A binder for this site on VapC, a ribonuclease from Pseudomonadota, faces a mixed chemical problem. Acidic side chains, which are costly to remove from water without a polar partner, lie beside hydrophobic ones that favor burial.

Target sequence: MRYMLDTNICIYLIKNDPAHVAKKFAHLNYGDAVISVITLAELRFGAFISKYREQEEQAILGLLEDIPVLSFDETITFSYAKLRAAIPDRRKDALDRLIAAHAVAADCILVTNNEADFKDYPNLTWENWVSGC

Starting binder, a 93-residue minibinder: MEGLSPEERERKRRELREIVRELRRLFKDEEMPDEERVRRLRRLVRRLREVVGLEVDEERVERIARRPEELRKFLFKVRQIARVEYPIIMVPE

This is the structural model for those sequences.
């Protein structure tokens, strides 16, 4: 199946900016895009510390109506170990590594605007919906 | 086209928001008889045509109203139209 959206792509959808991200998402069917529970945690943290907490929490609830959340369980840890071993001792963001491992384990295409952060992970397929048509 | 006056654009935004709310009710009410769900969806589809030009023929109205998975897909589609055409903060009802 499908696409796993990173945190920034979710934010672009909530803001509808850039508009072509929402347009690309609109051509999908329900269930074609998912997010990791790790991404949900990041979104909730951002809302929690925001000046506009209640508004942002409501936006997240709306997003969740459209996008299923995948749990991060023990089976994903094998993918994590392989990805981390392949890029040892790097200054990779720990959350990005968890999300990459989740996308590989769930057989998803990771959607990101920061392909440089993800391009080196083995077995990870990614797309950039911001710079791509 | 988006050449509508600000007042017309806001009116359509409010109507679309109400349509989404009513679609959500159709999806969540598991006890509603299929025939009533069909009637309500038919009215909502007519309103959708007027607001955003979405065409849904009668066969699809029947299929969508009688199958929960199809109704979920339709609700998703209408929600994305609202996001693209009239970007506003999405609020759960």
């Amino acid at each position: 199946m499908r696409y796993m959206l990173d945190t920034n792509i979710c934010i672009y959808l909530i803001k509808n900016d850039p508009a072509h991200v929402a347009k690309k998402f609109a051509h999908l069917n329900y269930g074609d895009a998912v997010i990791s529970v790790i991404t949900l945690a990041e979104l909730r943290f951002g809302a929690f510390i925001s000046k506009y907490r209640e508004q942002e929490e409501q936006a997240i609830l709306g997003l969740l109506e459209d996008i299923p959340v995948l749990s991060f369980d023990e089976t994903i840890t094998f993918s994590y170990a392989k990805l981390r071993a392949a890029i040892p001792d790097r200054r990779k963001d720990a959350l990005d590594r968890l999300i990459a491992a989740h996308a590989v384990a769930a057989d998803c295409i990771l959607v990101t605007n920061n392909e440089a952060d993800f391009k080196d992970y083995p077995n990870l397929t990614w797309e950039n919906w911001v710079s791509g048509c | 086209m988006e050449g509508l006056s600000p007042e017309e654009r806001e009116r359509k935004r409010r109507e679309l928001r109400e349509i989404v709310r009513e679609l959500r009710r159709l999806f969540k009410d598991e006890e509603m008889p299929d025939e009533e769900r069909v009637r309500r969806l038919r009215r909502l589809v007519r309103r959708l045509r007027e607001v955003v030009g979405l065409e849904v023929d009668e066969e699809r109205v029947e299929r969508i109203a009688r199958r929960p998975e199809e109704l979920r897909k339709f609700l998703f589609k209408v929600r994305q139209i609202a996001r693209v055409e009239y970007p506003i903060i999405m609020v759960p009802e």

The binder approaches mainly through its fourth helix and the loop that follows. Every structure and every effect on binding described here is predicted by computation, not measured. Each step mutates the parent sequence, meaning the best binder so far, and is compared with it.

## Step 1: Arg79Tyr

The binder's Arg79, in helix 4, forms salt bridges with the target's Glu65 and Asp66 and hydrogen bonds to the backbone of its Gly62. With tyrosine here, predicted affinity decreases sharply. The variant cannot be placed reliably on the target, so its contacts are unknown. A neutral ring probably cannot replace a flexible cation between neighboring carboxylates.

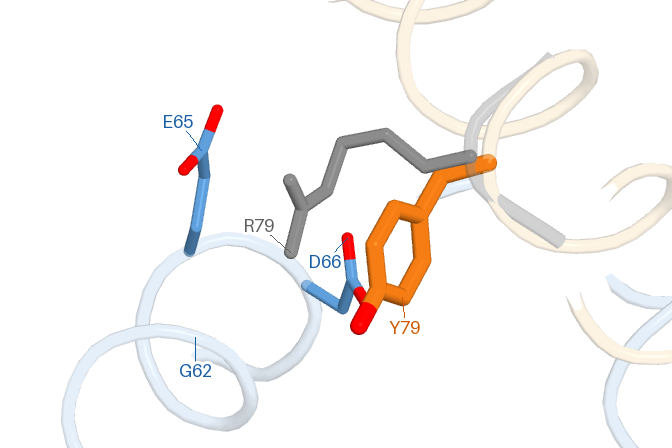
Arg79Tyr laid onto the parent's pose near the target's Gly62, Glu65 and Asp66, with the old side chain gray, the new one orange and target residues blue. Throughout, dashed lines are the polar contacts of just the one model drawn; the text counts only contacts that most of the models share.

## Step 2: Arg72His, Leu75Met, Arg79Tyr

All these mutations lie in helix 4, where Arg72 rests against the target's Tyr30, Leu75 has no lasting contact, and Arg79 pairs with the acids. The variant is predicted to bind much more weakly, and its position is uncertain. Arg79Tyr was damaging enough alone, so we learn only that its companions do not rescue it.

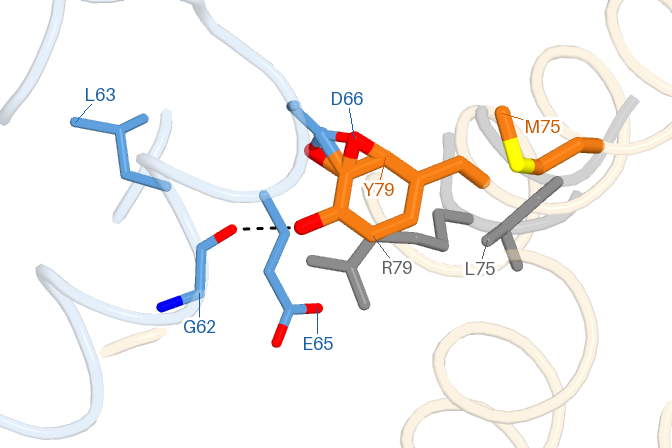
Arg79Tyr and Leu75Met with the target's Gly62, Leu63, Glu65 and Asp66.

## Step 3: Arg83Met

A turn beyond Arg79, the binder's Arg83 hydrogen bonds to the target's Leu13 backbone, reaches Asn16 through a backbone hydrogen bond, and forms a salt bridge with Asp66. The modelled interface deteriorates severely, leaving no dependable arrangement. Methionine is long and flexible too, but has neither charge nor side-chain hydrogen bond donors, which suggests that arginine's polar tip is what matters.

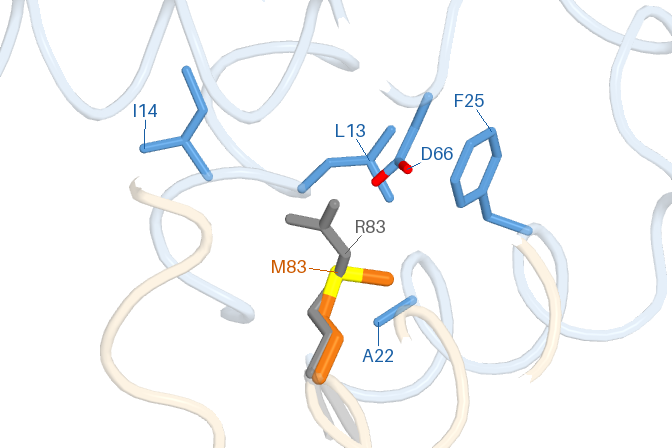
Arg83Met with the target's Leu13, Ile14, Ala22, Phe25 and Asp66.

## Step 4: Leu75Arg, Phe76Lys, Gln80Tyr

In helix 4, Leu75 has no regular partner, while Phe76 nestles among the target's Phe25, Asn29, Tyr30 and Asp66. The binder's Gln80 lies against the target's Phe25 and Ala26 and hydrogen bonds to Asp66. Predicted affinity is far lower, and no trustworthy complex emerges. Losing an aromatic contact or crowding the space at position 80 could each explain this, but the mutations cannot be separated.

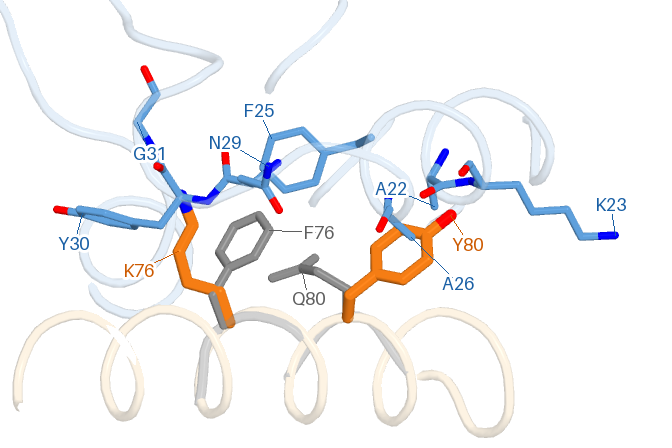
Phe76Lys and Gln80Tyr laid onto the parent's pose, near target residues including Phe25, Ala26, Asn29 and Tyr30.

## Step 5: Arg72Tyr

The only steady partner of the binder's Arg72 is the target's Tyr30. This variant is predicted to bind far more weakly, with no clear placement. Arginine can lay its flat, charged end against an aromatic ring, and tyrosine may not reproduce that fit, although so modest a contact hardly explains the size of the loss.

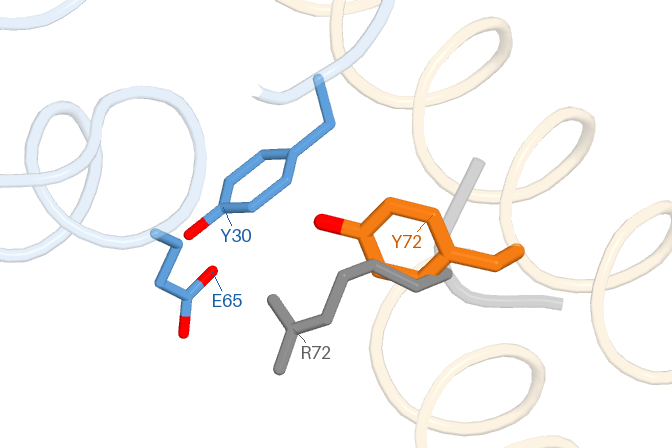
Arg72Tyr with the target's Tyr30 and Glu65.

## Step 6: Arg24Ile

From helix 1, the binder's Arg24 reaches over to form a salt bridge with the target's Glu65. Predicted affinity decreases. Ile24 makes no sustained contact, and the binder's Pro87 also loses its hold on the target's Asn16. The complex still forms in the model, so this salt bridge seems helpful without being indispensable.

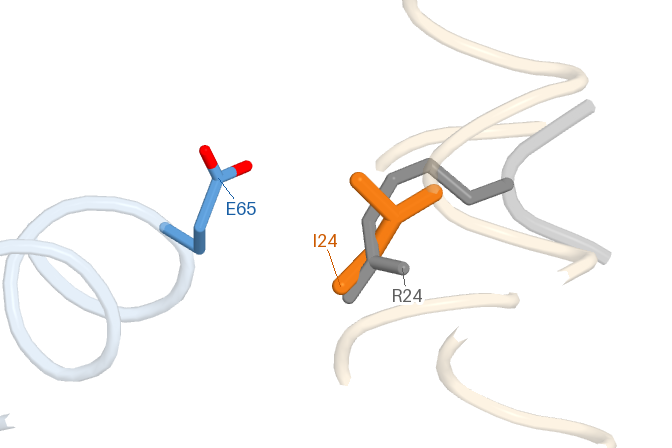
Arg24Ile with the target's Glu65.

## Step 7: Arg24Gln, Arg79Val, Val84Ala

Arg24 and Arg79 both pair with the target's Glu65, and Arg79 also with Asp66. The binder's Val84, in helix 4, sits against the target's Ala22 and Lys23. The modelled interface deteriorates greatly, and the binder has no settled position. Removing both cationic partners of Glu65 is a plausible cause, though the smaller side chain at 84 may contribute.

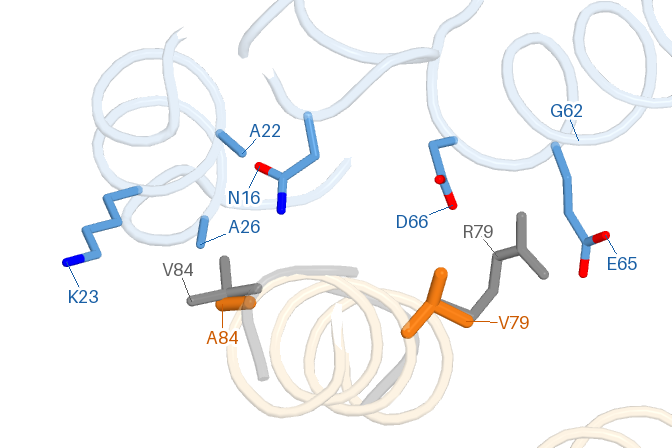
Arg79Val and Val84Ala laid onto the parent's pose, near target residues including Ala22, Lys23, Glu65 and Asp66.

## Step 8: Ile89Glu

Ile89 lies in the loop after helix 4 and has no persistent contact with the target. Predicted affinity increases, and Ile89Glu joins the parent sequence.

Glu89 finds no steady partner either. Elsewhere, the binder's Arg24 fits more closely against the target's Glu65 and Arg83 against Asn16 and Ala22, while the contact of Pro87 with Asn16 fades. Glutamate may suit an exposed loop position better, but the contacts offer no direct explanation.

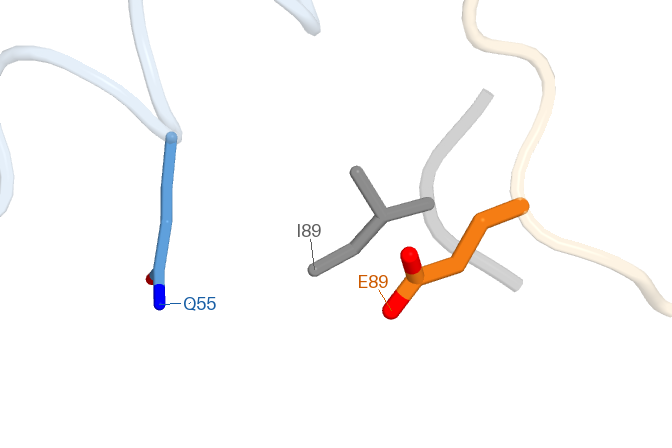
Ile89Glu with the target's Gln55.

## Step 9: Arg24Gln, Arg79Ile, Pro87Ala

Arg24 and Arg79 supply salt bridges to the target's acidic pair, while Pro87, in the loop, only grazes the target's Asn16. Predicted affinity is much lower, and the model cannot place the binder convincingly. As in step 7, the lost positive charges are the likeliest cause, and the effect of Pro87Ala remains unknown.

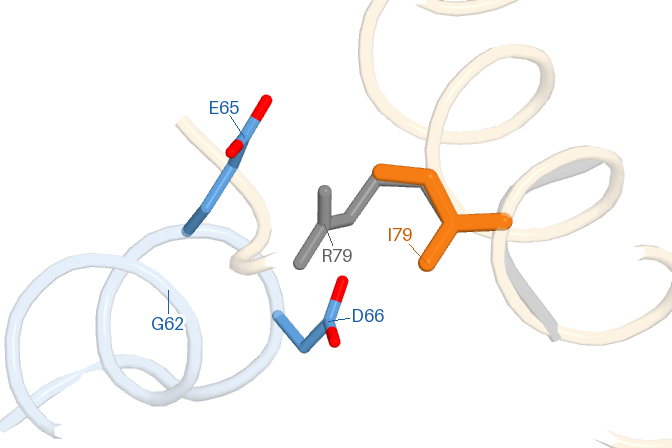
Arg79Ile laid onto the parent's pose near the target's Gly62, Glu65 and Asp66.

## Step 10: Lys73Leu, Leu75Ile, Arg79Tyr

In helix 4, Lys73 brushes the target's Tyr30, Leu75 brushes Glu65, and Arg79 bridges Glu65 and Asp66. This combination is predicted to bind much more weakly and yields no reliable complex. Arg79Tyr could again account for the loss, so we cannot judge positions 73 and 75.

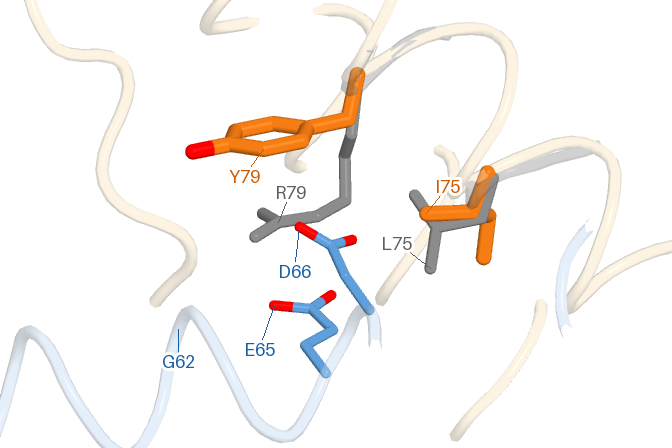
Arg79Tyr and Leu75Ile laid onto the parent's pose near the target's Gly62, Glu65 and Asp66.

## Step 11: Arg83Met, Met90Ser, Val91Asp

Arg83 links the target's Leu13, Asn16, Ala22 and Asp66. In the binder's loop, Met90 makes glancing contact with the target's Gly62, and Val91 leans on Gln58. Predicted affinity falls steeply, and the docking becomes uncertain. Arg83Met did this alone in step 3, so the polar loop substitutions cannot be blamed on this evidence.

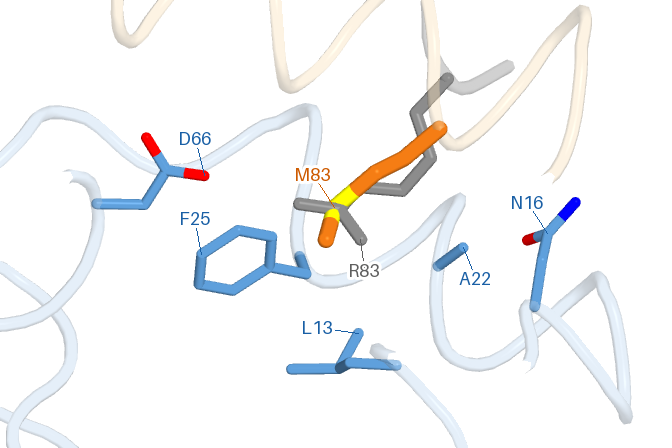
Arg83Met with the target's Leu13, Asn16, Ala22, Phe25 and Asp66.

## Step 12: Arg24Ile, Leu75Ile, Arg79Gln

Arg24 and Arg79 both form salt bridges with the target's Glu65, which the binder's Leu75 just reaches. The modelled interface deteriorates badly, with no well-defined binding mode. Glutamine can donate hydrogen bonds but is shorter than arginine and neutral. The result fits a need for charge and reach at 79, although Arg24Ile carries its own penalty.

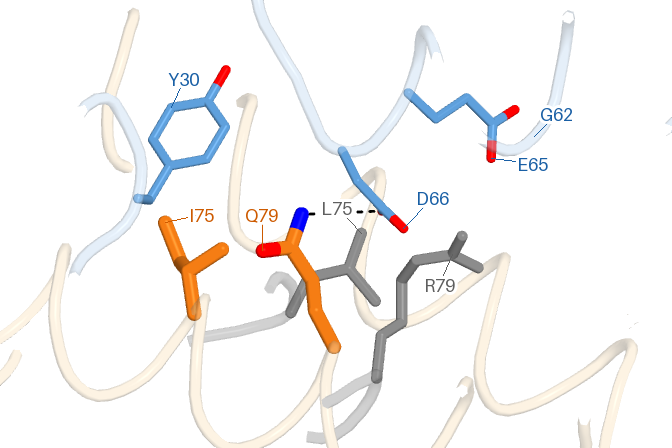
Arg79Gln and Leu75Ile with the target's Tyr30, Gly62, Glu65 and Asp66.

## Step 13: Lys73Glu, Pro87Asn, Met90Phe

Each old residue has only a marginal contact: Lys73 in helix 4 with the target's Tyr30, and the loop's Pro87 and Met90 with the target's Asn16 and Gly62, respectively. The variant is predicted to bind more tightly, and all three mutations are carried forward.

Glu73 lies against the target's Asn29 and Tyr30 and hydrogen bonds to the Tyr30 backbone. Asn87 hydrogen bonds to the target's Asn16, and Phe90 settles among its Leu13, Ile14, Gly62, Leu63 and Asp66. The binder's Arg79 shifts its packing from Glu65 to Asp66, while Arg83 loses some packing against Asn16 and Ala22. Burying a ring in a largely hydrophobic patch is an attractive explanation, but the new hydrogen bonds may matter as much.

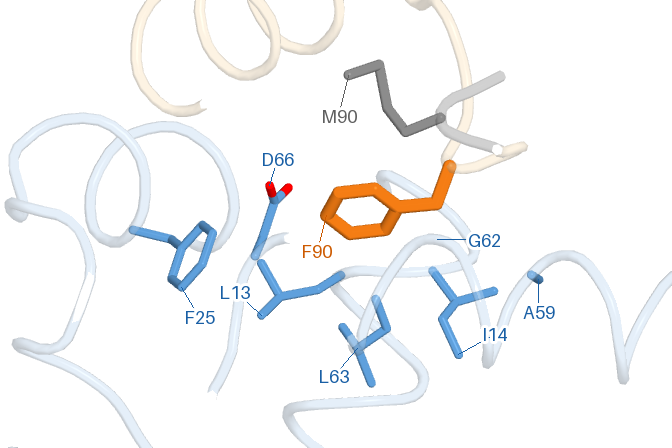
Met90Phe with target residues including Leu13, Ile14, Gly62, Leu63 and Asp66.

## Step 14: Arg72Pro, Arg83Tyr, Pro92Asn

Arg72 contacts the target's Tyr30, Arg83 hydrogen bonds to its Asn16 and Leu13 backbone, and Pro92, near the binder's end, rests on the target's Gln58 and Leu61. Predicted affinity is far lower, and the complex is poorly defined. Proline may distort helix 4, and tyrosine probably cannot reproduce the hydrogen bonds of Arg83, but neither effect is isolated.

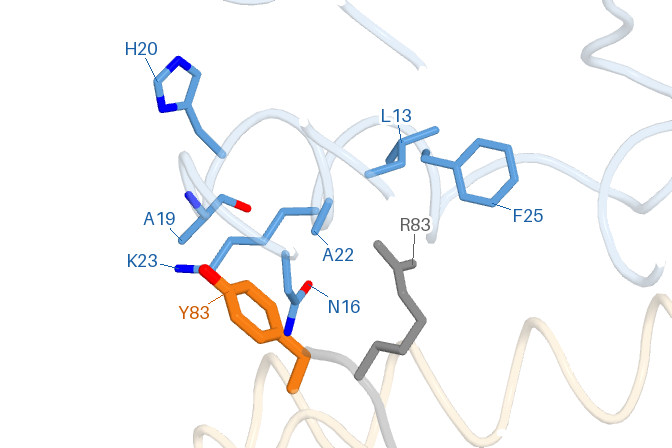
Arg83Tyr laid onto the parent's pose, near target residues including Leu13, Asn16, Ala22 and Phe25.

## Step 15: Arg43Glu

The binder's Arg43 sits in helix 2 with no stable target contact. Predicted affinity is essentially unchanged, and the parent sequence is retained. Glu43 also stays clear of the target, which probably explains why reversing this charge matters so little.

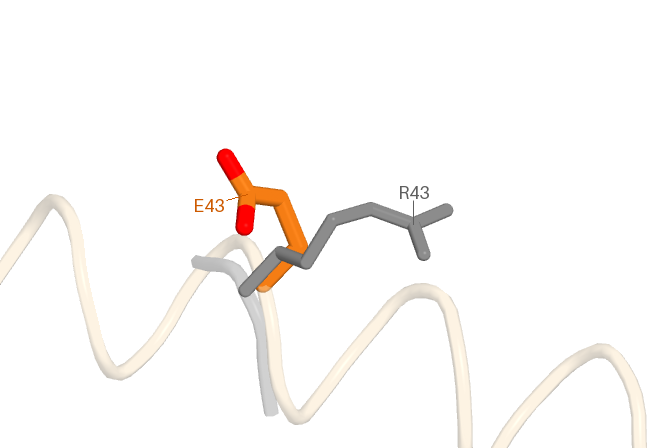
Arg43Glu, with no target residue close enough to be drawn.

## Step 16: Arg17Leu, Phe90Trp, Pro92Ala

Arg17, in helix 1, has no regular target partner. Phe90 occupies the patch around the target's Leu13, Ile14 and Leu63, and Pro92 touches the target's Gln58 and Leu61. The modelled interface improves, and these mutations enter the parent sequence.

Trp90 keeps the phenylalanine's contacts, extends to the target's Phe25 and hydrogen bonds to Asp66. Ala92 retains only Leu61, Leu17 stays out of contact, and the binder's Arg79 loses its hydrogen bond to the target's Gly62 backbone. An indole offers both a broad nonpolar face and an NH donor, which plausibly suits a hydrophobic patch bordered by an acid. Its contribution cannot be separated from those of the other mutations.

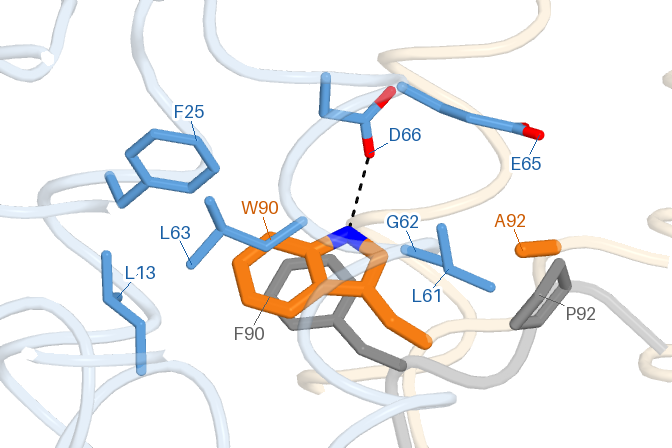
Phe90Trp and Pro92Ala with target residues including Leu13, Phe25, Leu61, Leu63 and Asp66.

## What this target wants

The best design comes from step 16 and carries Arg17Leu, Lys73Glu, Pro87Asn, Ile89Glu, Met90Trp and Pro92Ala. Its interface is modelled with confidence, and its predicted affinity is far higher than that of the starting binder.

Final sequence: MEGLSPEERERKRRELLEIVRELRRLFKDEEMPDEERVRRLRRLVRRLREVVGLEVDEERVERIARRPEELREFLFKVRQIARVEYNIEWVAE

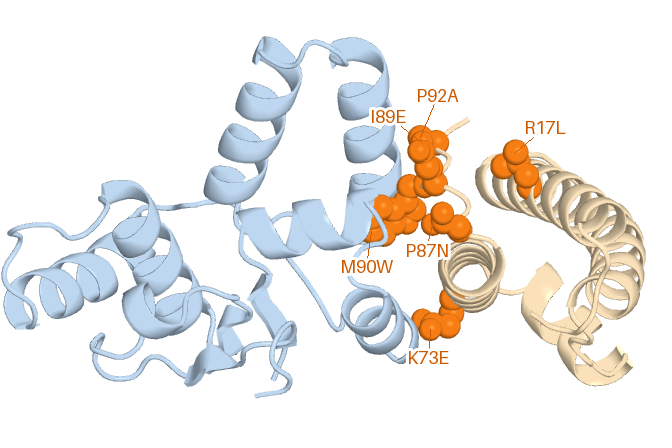
The final complex, with the target pale blue, the binder pale orange and side chains that differ from the start shown as orange spheres.

The predictions favor arginines at binder positions 79 and 24, facing the target's Glu65 and, for 79, Asp66. They also favor arginine at 83, hydrogen bonding to the target's Leu13 backbone and Asn16, and at 72 beside its Tyr30. Each has support from a single mutation. Phe76, Gln80 and Val84 cover the target surface from Ala22 to Tyr30 and seem worth keeping, though they were changed only in combinations.

Around that core, the favored designs place a large aromatic residue at 90, against the target's Leu13, Ile14, Phe25 and Leu63, with tryptophan also able to hydrogen bond to Asp66. They use polar side chains at 73 and 87 to engage the target's Tyr30 backbone and Asn16. These preferences come from grouped mutations, whereas glutamate at 89 helps alone, apparently indirectly. Above all, the predictions argue against trading the interface arginines for neutral side chains, whether aliphatic or aromatic.